A Nanobody Against a Helical Surface of a Bacterial Toxin

The target is a bacterial toxin, or possibly one domain of it. Its site is mostly helical, with a row of acidic side chains beside a hydrophobic patch.

Target sequence: MPEYRLSKLARLDLIEIADYTVDTWGQKQATSYLDGLFACFGRIAQSPEMGRTCNRIRPGYRRVEHEKHVVIYRAEASGIFISRVLHQRMLPRHQIFEDV

Starting nanobody sequence: QVQLVESGGALVQPGGSLRLSCAASGFTLRTYVIRWYRQAPGKEREWVAAINGFGGGTTYEDSVKGRFTISRDDARNTVYLQMNSLKPEDTAVYYCAAQRITLSDSNQLLFRPEHWGQGTQVTVSS

In the starting design, binder CDR1 and CDR2 face target E16, D19 and D23, while CDR3 covers target L14, A18, L34 and F38. All structures and binding effects described here are computed, not measured. Each mutant is made from and compared with the current lead, the best design up to that point. Substitutions always refer to the binder.

1. N52T changes a CDR2 asparagine that rests against target D19. Predicted affinity rises, and the mutant becomes the current lead. Threonine keeps that contact and adds packing and a hydrogen bond with target E16, suggesting that a short hydroxyl side chain suits this carboxylate.

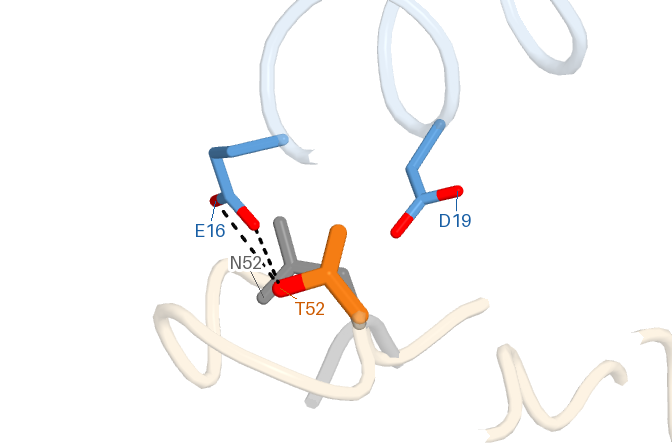
N52T beside target E16 and D19, with the old side chain gray, the new one orange and target residues blue. Only one of the repeated predictions is pictured each time, with dashes for its possible hydrogen bonds; some don't hold up in repeat predictions, and the text doesn't count them.

2. N107P replaces a CDR3 asparagine that hydrogen-bonds to target Y4 and touches target F38. Predicted affinity falls sharply, and no reliable binding mode emerges. Losing the hydrogen bond or restricting the backbone may be costly in this particular sequence.

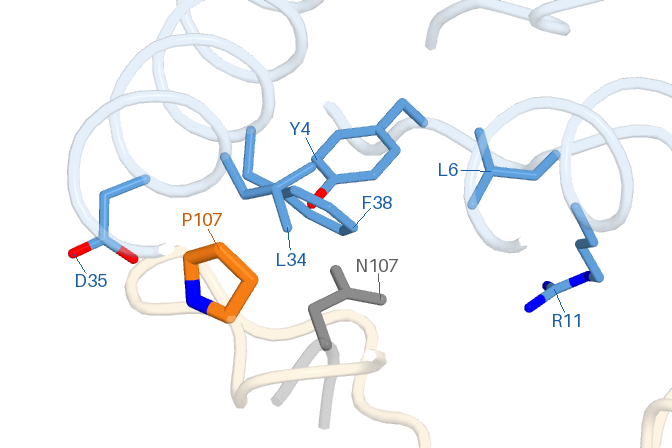
N107P with target Y4, L6 and F38.

3. F54L/T59F/I101W/F111N alters residues that touch, respectively, target L12 and I15, Y20, D19, and V22 and Q27. The set is predicted to impair binding severely. The mutant cannot be placed with confidence, so contacts do not reveal which substitution is responsible.

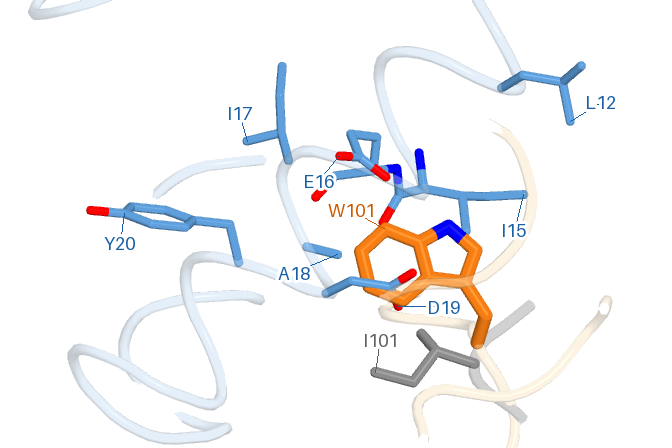
I101W laid onto the earlier design's pose, near target I15, A18 and D19.

4. T52R exchanges the threonine that hydrogen-bonds to target E16 and touches target D19. Predicted affinity falls. Arginine forms a salt bridge with target E16 and reaches target Y20, but binder G55 loses its backbone hydrogen bond to target E16, and binder R35 its packing against target D23. The long side chain probably disturbs its neighbors more than the charge pair repays.

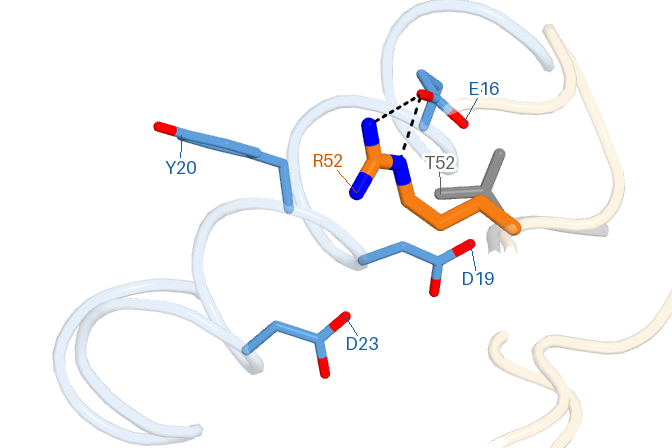
T52R among target E16, D19, Y20 and D23.

5. L103I/S104N/F111W changes CDR3, where L103 meets target R11, L14 and F38, S104 grazes target R11, and F111 lies against target V22 and Q27. The combination is predicted to impair binding. Isoleucine keeps the leucine's contacts and adds target I15, asparagine has no stable partner, and tryptophan retains only target Q27. Binder L109 also leaves target A30, so the loop may fit less well overall.

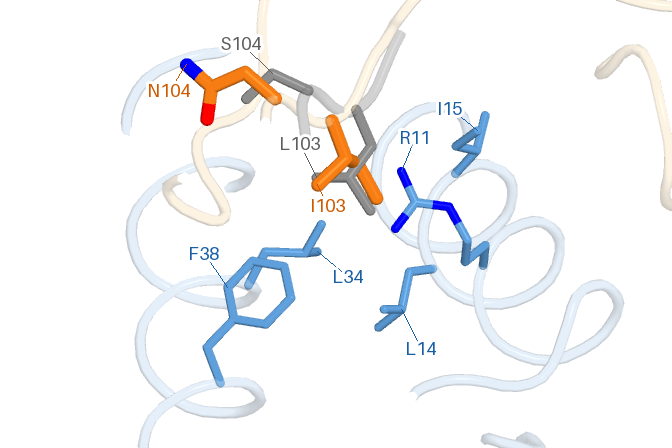
L103I and S104N near target R11, L14, I15 and F38.

6. G53A/F54Y/G55Y/E114I centers on CDR2. Binder G53 skims target D19, binder F54 covers target L12 and I15, and binder G55 makes a backbone hydrogen bond to target E16; binder E114 has no lasting contact. Predicted affinity rises, and all four substitutions are carried forward. Binder A53 gains a backbone hydrogen bond to target D19. Binder Y55 keeps the glycine's bond, lies along target L12, D13 and E16, and hydrogen-bonds to target D13. Contacts at the other two positions are unchanged, so these additions are plausible causes, although neither is tested alone.

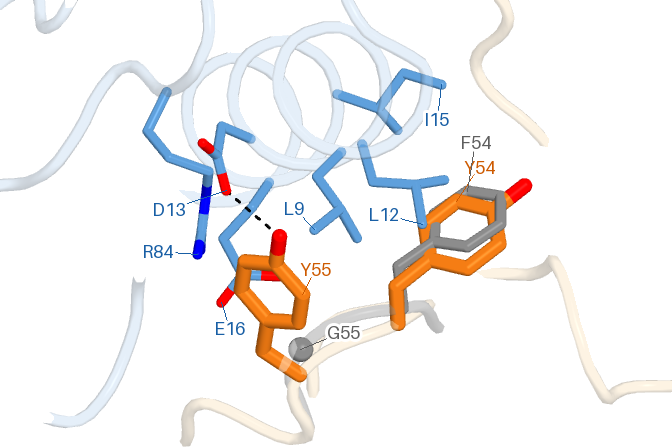
G55Y and F54Y with target L12, D13, I15 and E16.

7. Y55L/D105R/N107G/L109I replaces that tyrosine, an aspartate grazing target R11, the asparagine bonded to target Y4, and a leucine against target A18, A30 and L34. A large fall in predicted affinity follows. Hydrogen bonds to target D13 and Y4 disappear, binder R105 finds no steady partner, and binder I109 touches target L34 and F38. The lost polar contacts may account for part of the cost.

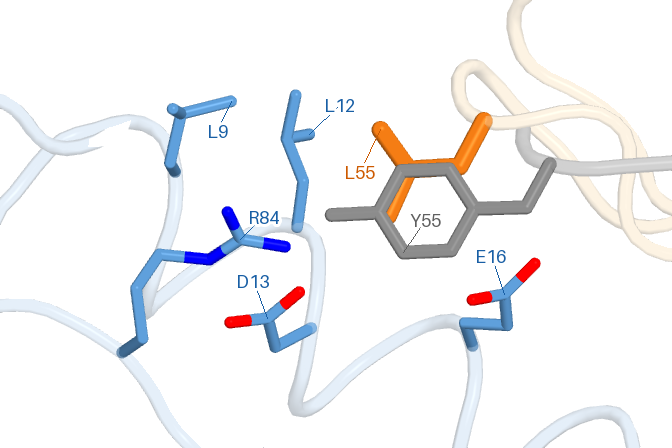
Y55L with target L12, D13 and E16.

8. A53V/Y54L/F111V changes the alanine bonded to target D19, the tyrosine over target L12 and I15, and the phenylalanine against target V22 and Q27. Predicted affinity falls steeply. With no dependable model of the complex, the removal of two aromatic rings and crowding by the CDR2 valine remain only possible explanations.

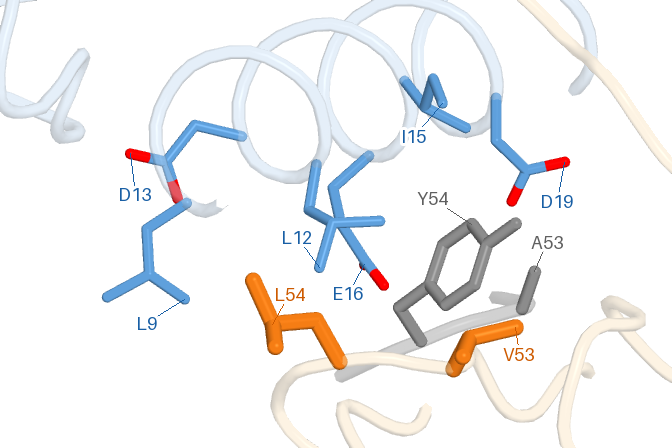
Y54L and A53V near target L12, I15 and D19.

9. V33T/T52D/Y55R/D105P alters a valine touching target D19, the threonine bonded to target E16, the tyrosine bonded to target D13, and the aspartate near target R11. Together they are predicted to impair binding. Binder T33 hydrogen-bonds to target D19, and binder R55 forms salt bridges with target D13 and E16. However, that arginine approaches target R84, and binder D52 sits close to target D19. Repulsion between like charges, with the loss of binder A53's backbone bond, probably outweighs the gains.

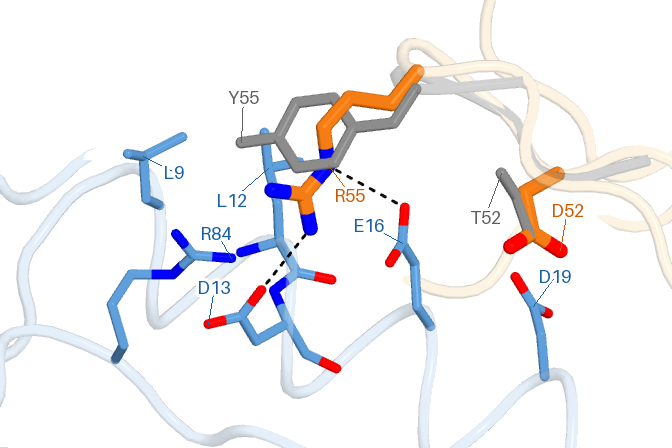
Y55R and T52D near target D13, E16, D19 and R84, with the old binder laid onto the new pose.

10. V33A/T52S/N107M replaces the valine against target D19, the threonine at target E16 and D19, and the asparagine at target Y4 and F38. The mutant is predicted to improve binding and becomes the current lead. Alanine withdraws somewhat, serine keeps the bond to target E16, and methionine spreads over target Y4, L6 and F38. Binder T59 also gains a hydrogen bond to target D23. A flexible nonpolar chain plausibly suits the hydrophobic patch, but its contribution is not isolated.

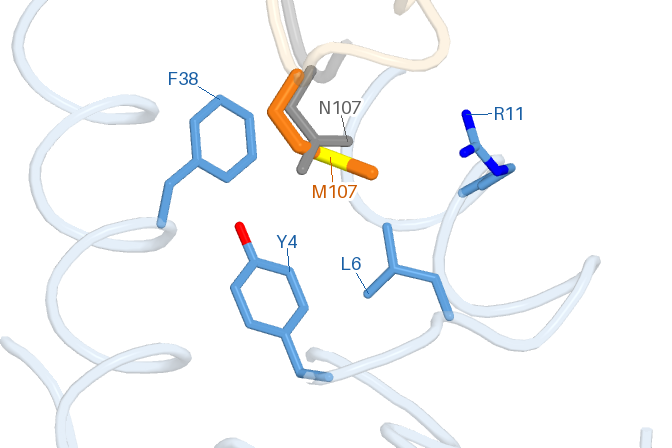
N107M with target Y4, L6 and F38.

11. S52T adds a methyl group to the serine that bonds to target E16 and touches target D19. Predicted affinity is essentially unchanged, and the current lead keeps serine. Threonine makes the same hydrogen bond, so the shared hydroxyl seems to matter more than the extra packing.

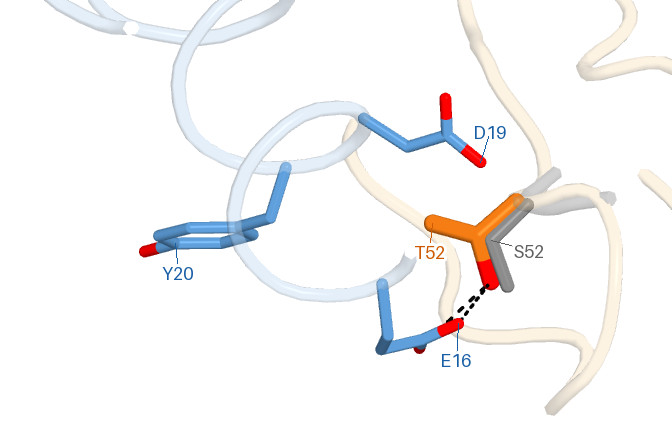
S52T beside target E16, D19 and Y20.

12. G57T/M107P/L109I changes a glycine skimming target E16, the methionine over target Y4, L6 and F38, and the leucine against target A18 and L34. Predicted affinity holds level, and the set is not adopted. Threonine hydrogen-bonds to target E16, isoleucine keeps the leucine's partners, and proline touches target Y4 and F38. The contacts do not explain why proline is tolerated here but not in mutant 2.

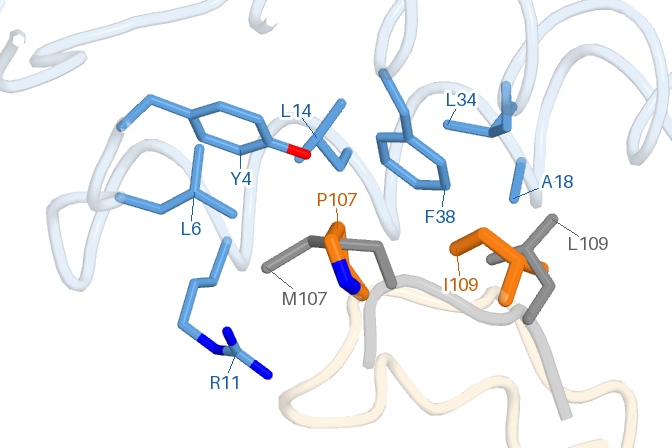
L109I and M107P with target Y4, A18, L34 and F38.

13. R100K swaps a CDR3 arginine that has no persistent target contact. No appreciable change in binding is predicted, so arginine stays. Lysine likewise finds no partner, consistent with a conservative change outside the interface.

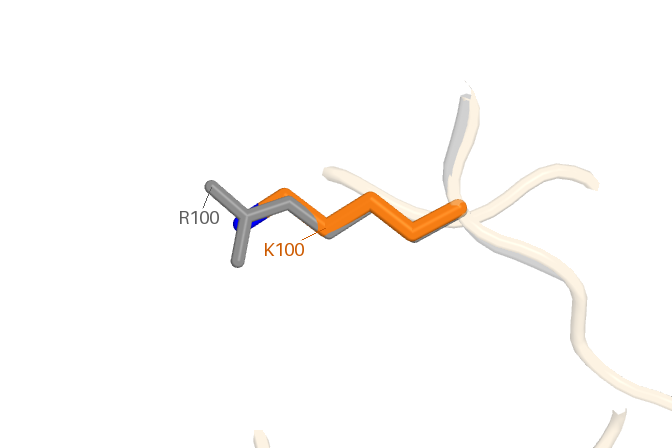
R100K, with no target residue near enough to draw.

14. R35Q/S52R/Y54F replaces the CDR1 arginine salt-bridged to target D23, the serine bonded to target E16, and the tyrosine over target L12 and I15. Predicted affinity falls markedly. Glutamine hydrogen-bonds to target D23, the new arginine pairs with target E16, and phenylalanine retains only target L12. Bulk at binder position 52 may hurt as in mutant 4, compounded by the lost CDR1 salt bridge.

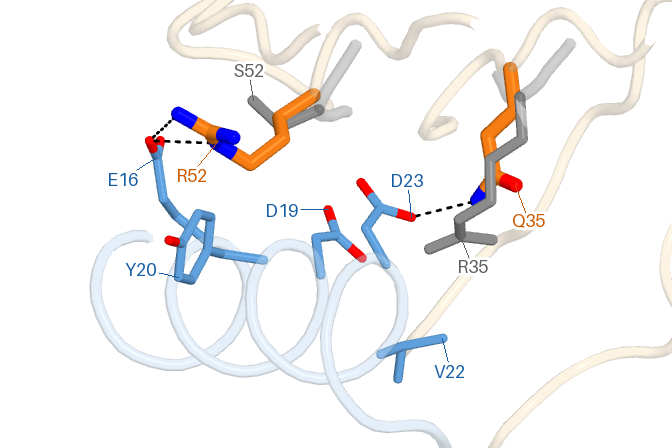
S52R and R35Q near target E16, D19, Y20 and D23.

15. S52T/M107P/Q108R changes the serine at target E16, the methionine over target Y4, L6 and F38, and a glutamine without a stable partner. The predicted effect is neutral, and the current lead stands. Threonine keeps the hydrogen bond, proline reaches the methionine's partners, and arginine only brushes target F38. Preserved coverage of the patch may explain the tolerance.

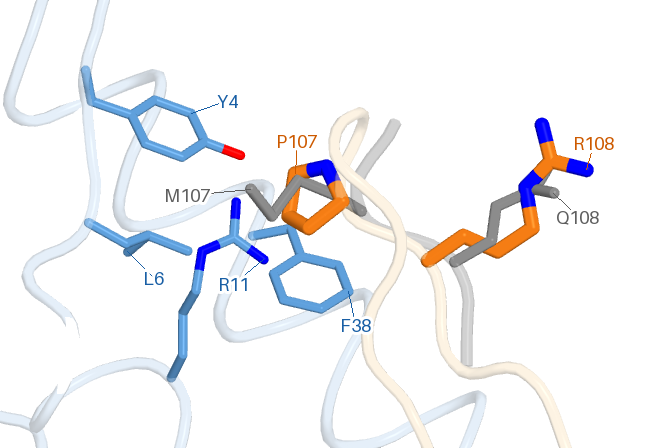
M107P and Q108R with target Y4, L6 and F38.

16. S52L puts leucine in place of the serine that bonds to target E16 and touches target D19. It is predicted to impair binding. Leucine contacts target D19 and Y20 but cannot supply the hydroxyl's bond, and binder A53 loses its backbone bond to target D19. A larger nonpolar group appears poorly suited between these carboxylates.

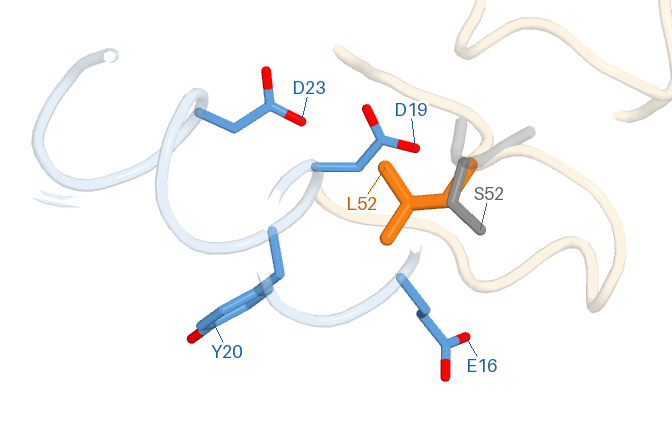
S52L among target E16, D19, Y20 and D23.

17. G57T alone adds a side chain where glycine lightly touches target E16. Predicted affinity stays about the same, and glycine is retained. Threonine hydrogen-bonds to target E16, perhaps gaining no more than it costs to displace water from the two groups.

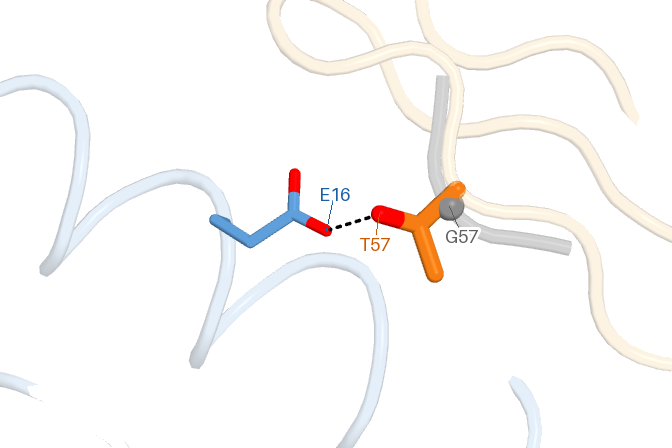
G57T beside target E16.

18. S52K/Y55S/L109W replaces the serine at target E16, the tyrosine spanning target L9, L12, D13 and E16, and the leucine against target A18 and L34. Predicted affinity falls far below that of the current lead. Lysine forms a salt bridge with target E16 and tryptophan covers more of the hydrophobic patch, but binder S55 has no steady contact and binder A53 loses its backbone bond. A loosened CDR2 probably outweighs the added packing.

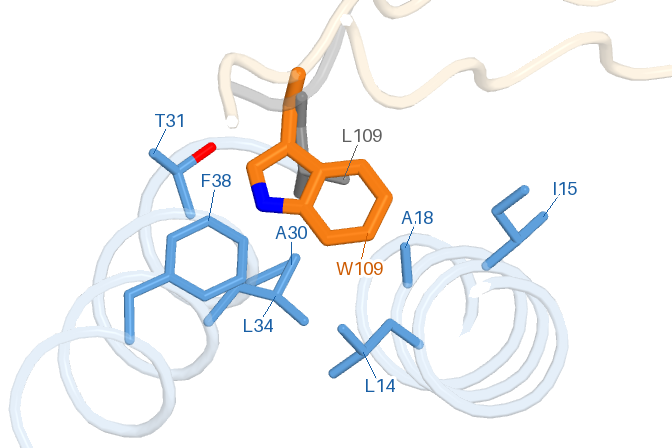
L109W with target L14, I15, A18, L34 and F38.

The best design is mutant 10, which carries V33A/N52S/G53A/F54Y/G55Y/N107M/E114I relative to the start. Its predicted binding is far better than the starting nanobody's, and its interface is modelled with confidence.

Final sequence: QVQLVESGGALVQPGGSLRLSCAASGFTLRTYAIRWYRQAPGKEREWVAAISAYYGGTTYEDSVKGRFTISRDDARNTVYLQMNSLKPEDTAVYYCAAQRITLSDSMQLLFRPIHWGQGTQVTVSS

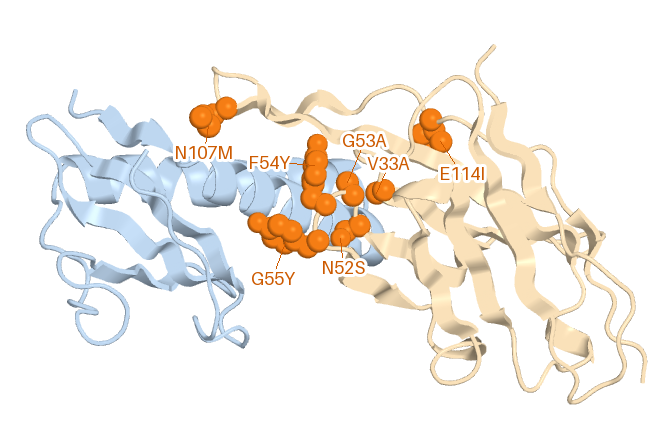
The whole final complex, with the target pale blue, the binder pale orange and side chains that differ from the start as orange spheres.

Along the acidic row, the predictions favor closely fitting hydrogen-bond donors: serine or threonine at binder position 52 for target E16, the backbone of binder A53 for target D19, and binder Y55 for target D13. The favored designs also keep binder R35 paired with target D23 and an aromatic ring at binder position 54 over target L12 and I15.

On the hydrophobic side, they favor binder L103 and L109 against target L14, A18, L34 and F38, with binder F111 beside target Q27. Methionine at binder position 107 covers target Y4, L6 and F38, while proline there is tolerated only in some sequences. The preference at position 52 is the best supported, since most others rest on combined substitutions.

The predictions argue against bulky or charged residues at binder position 52 and against combinations that strip the rings from binder positions 54 and 55. Although the surface is acidic, an added salt bridge is not expected to help when it displaces neighboring hydrogen bonds.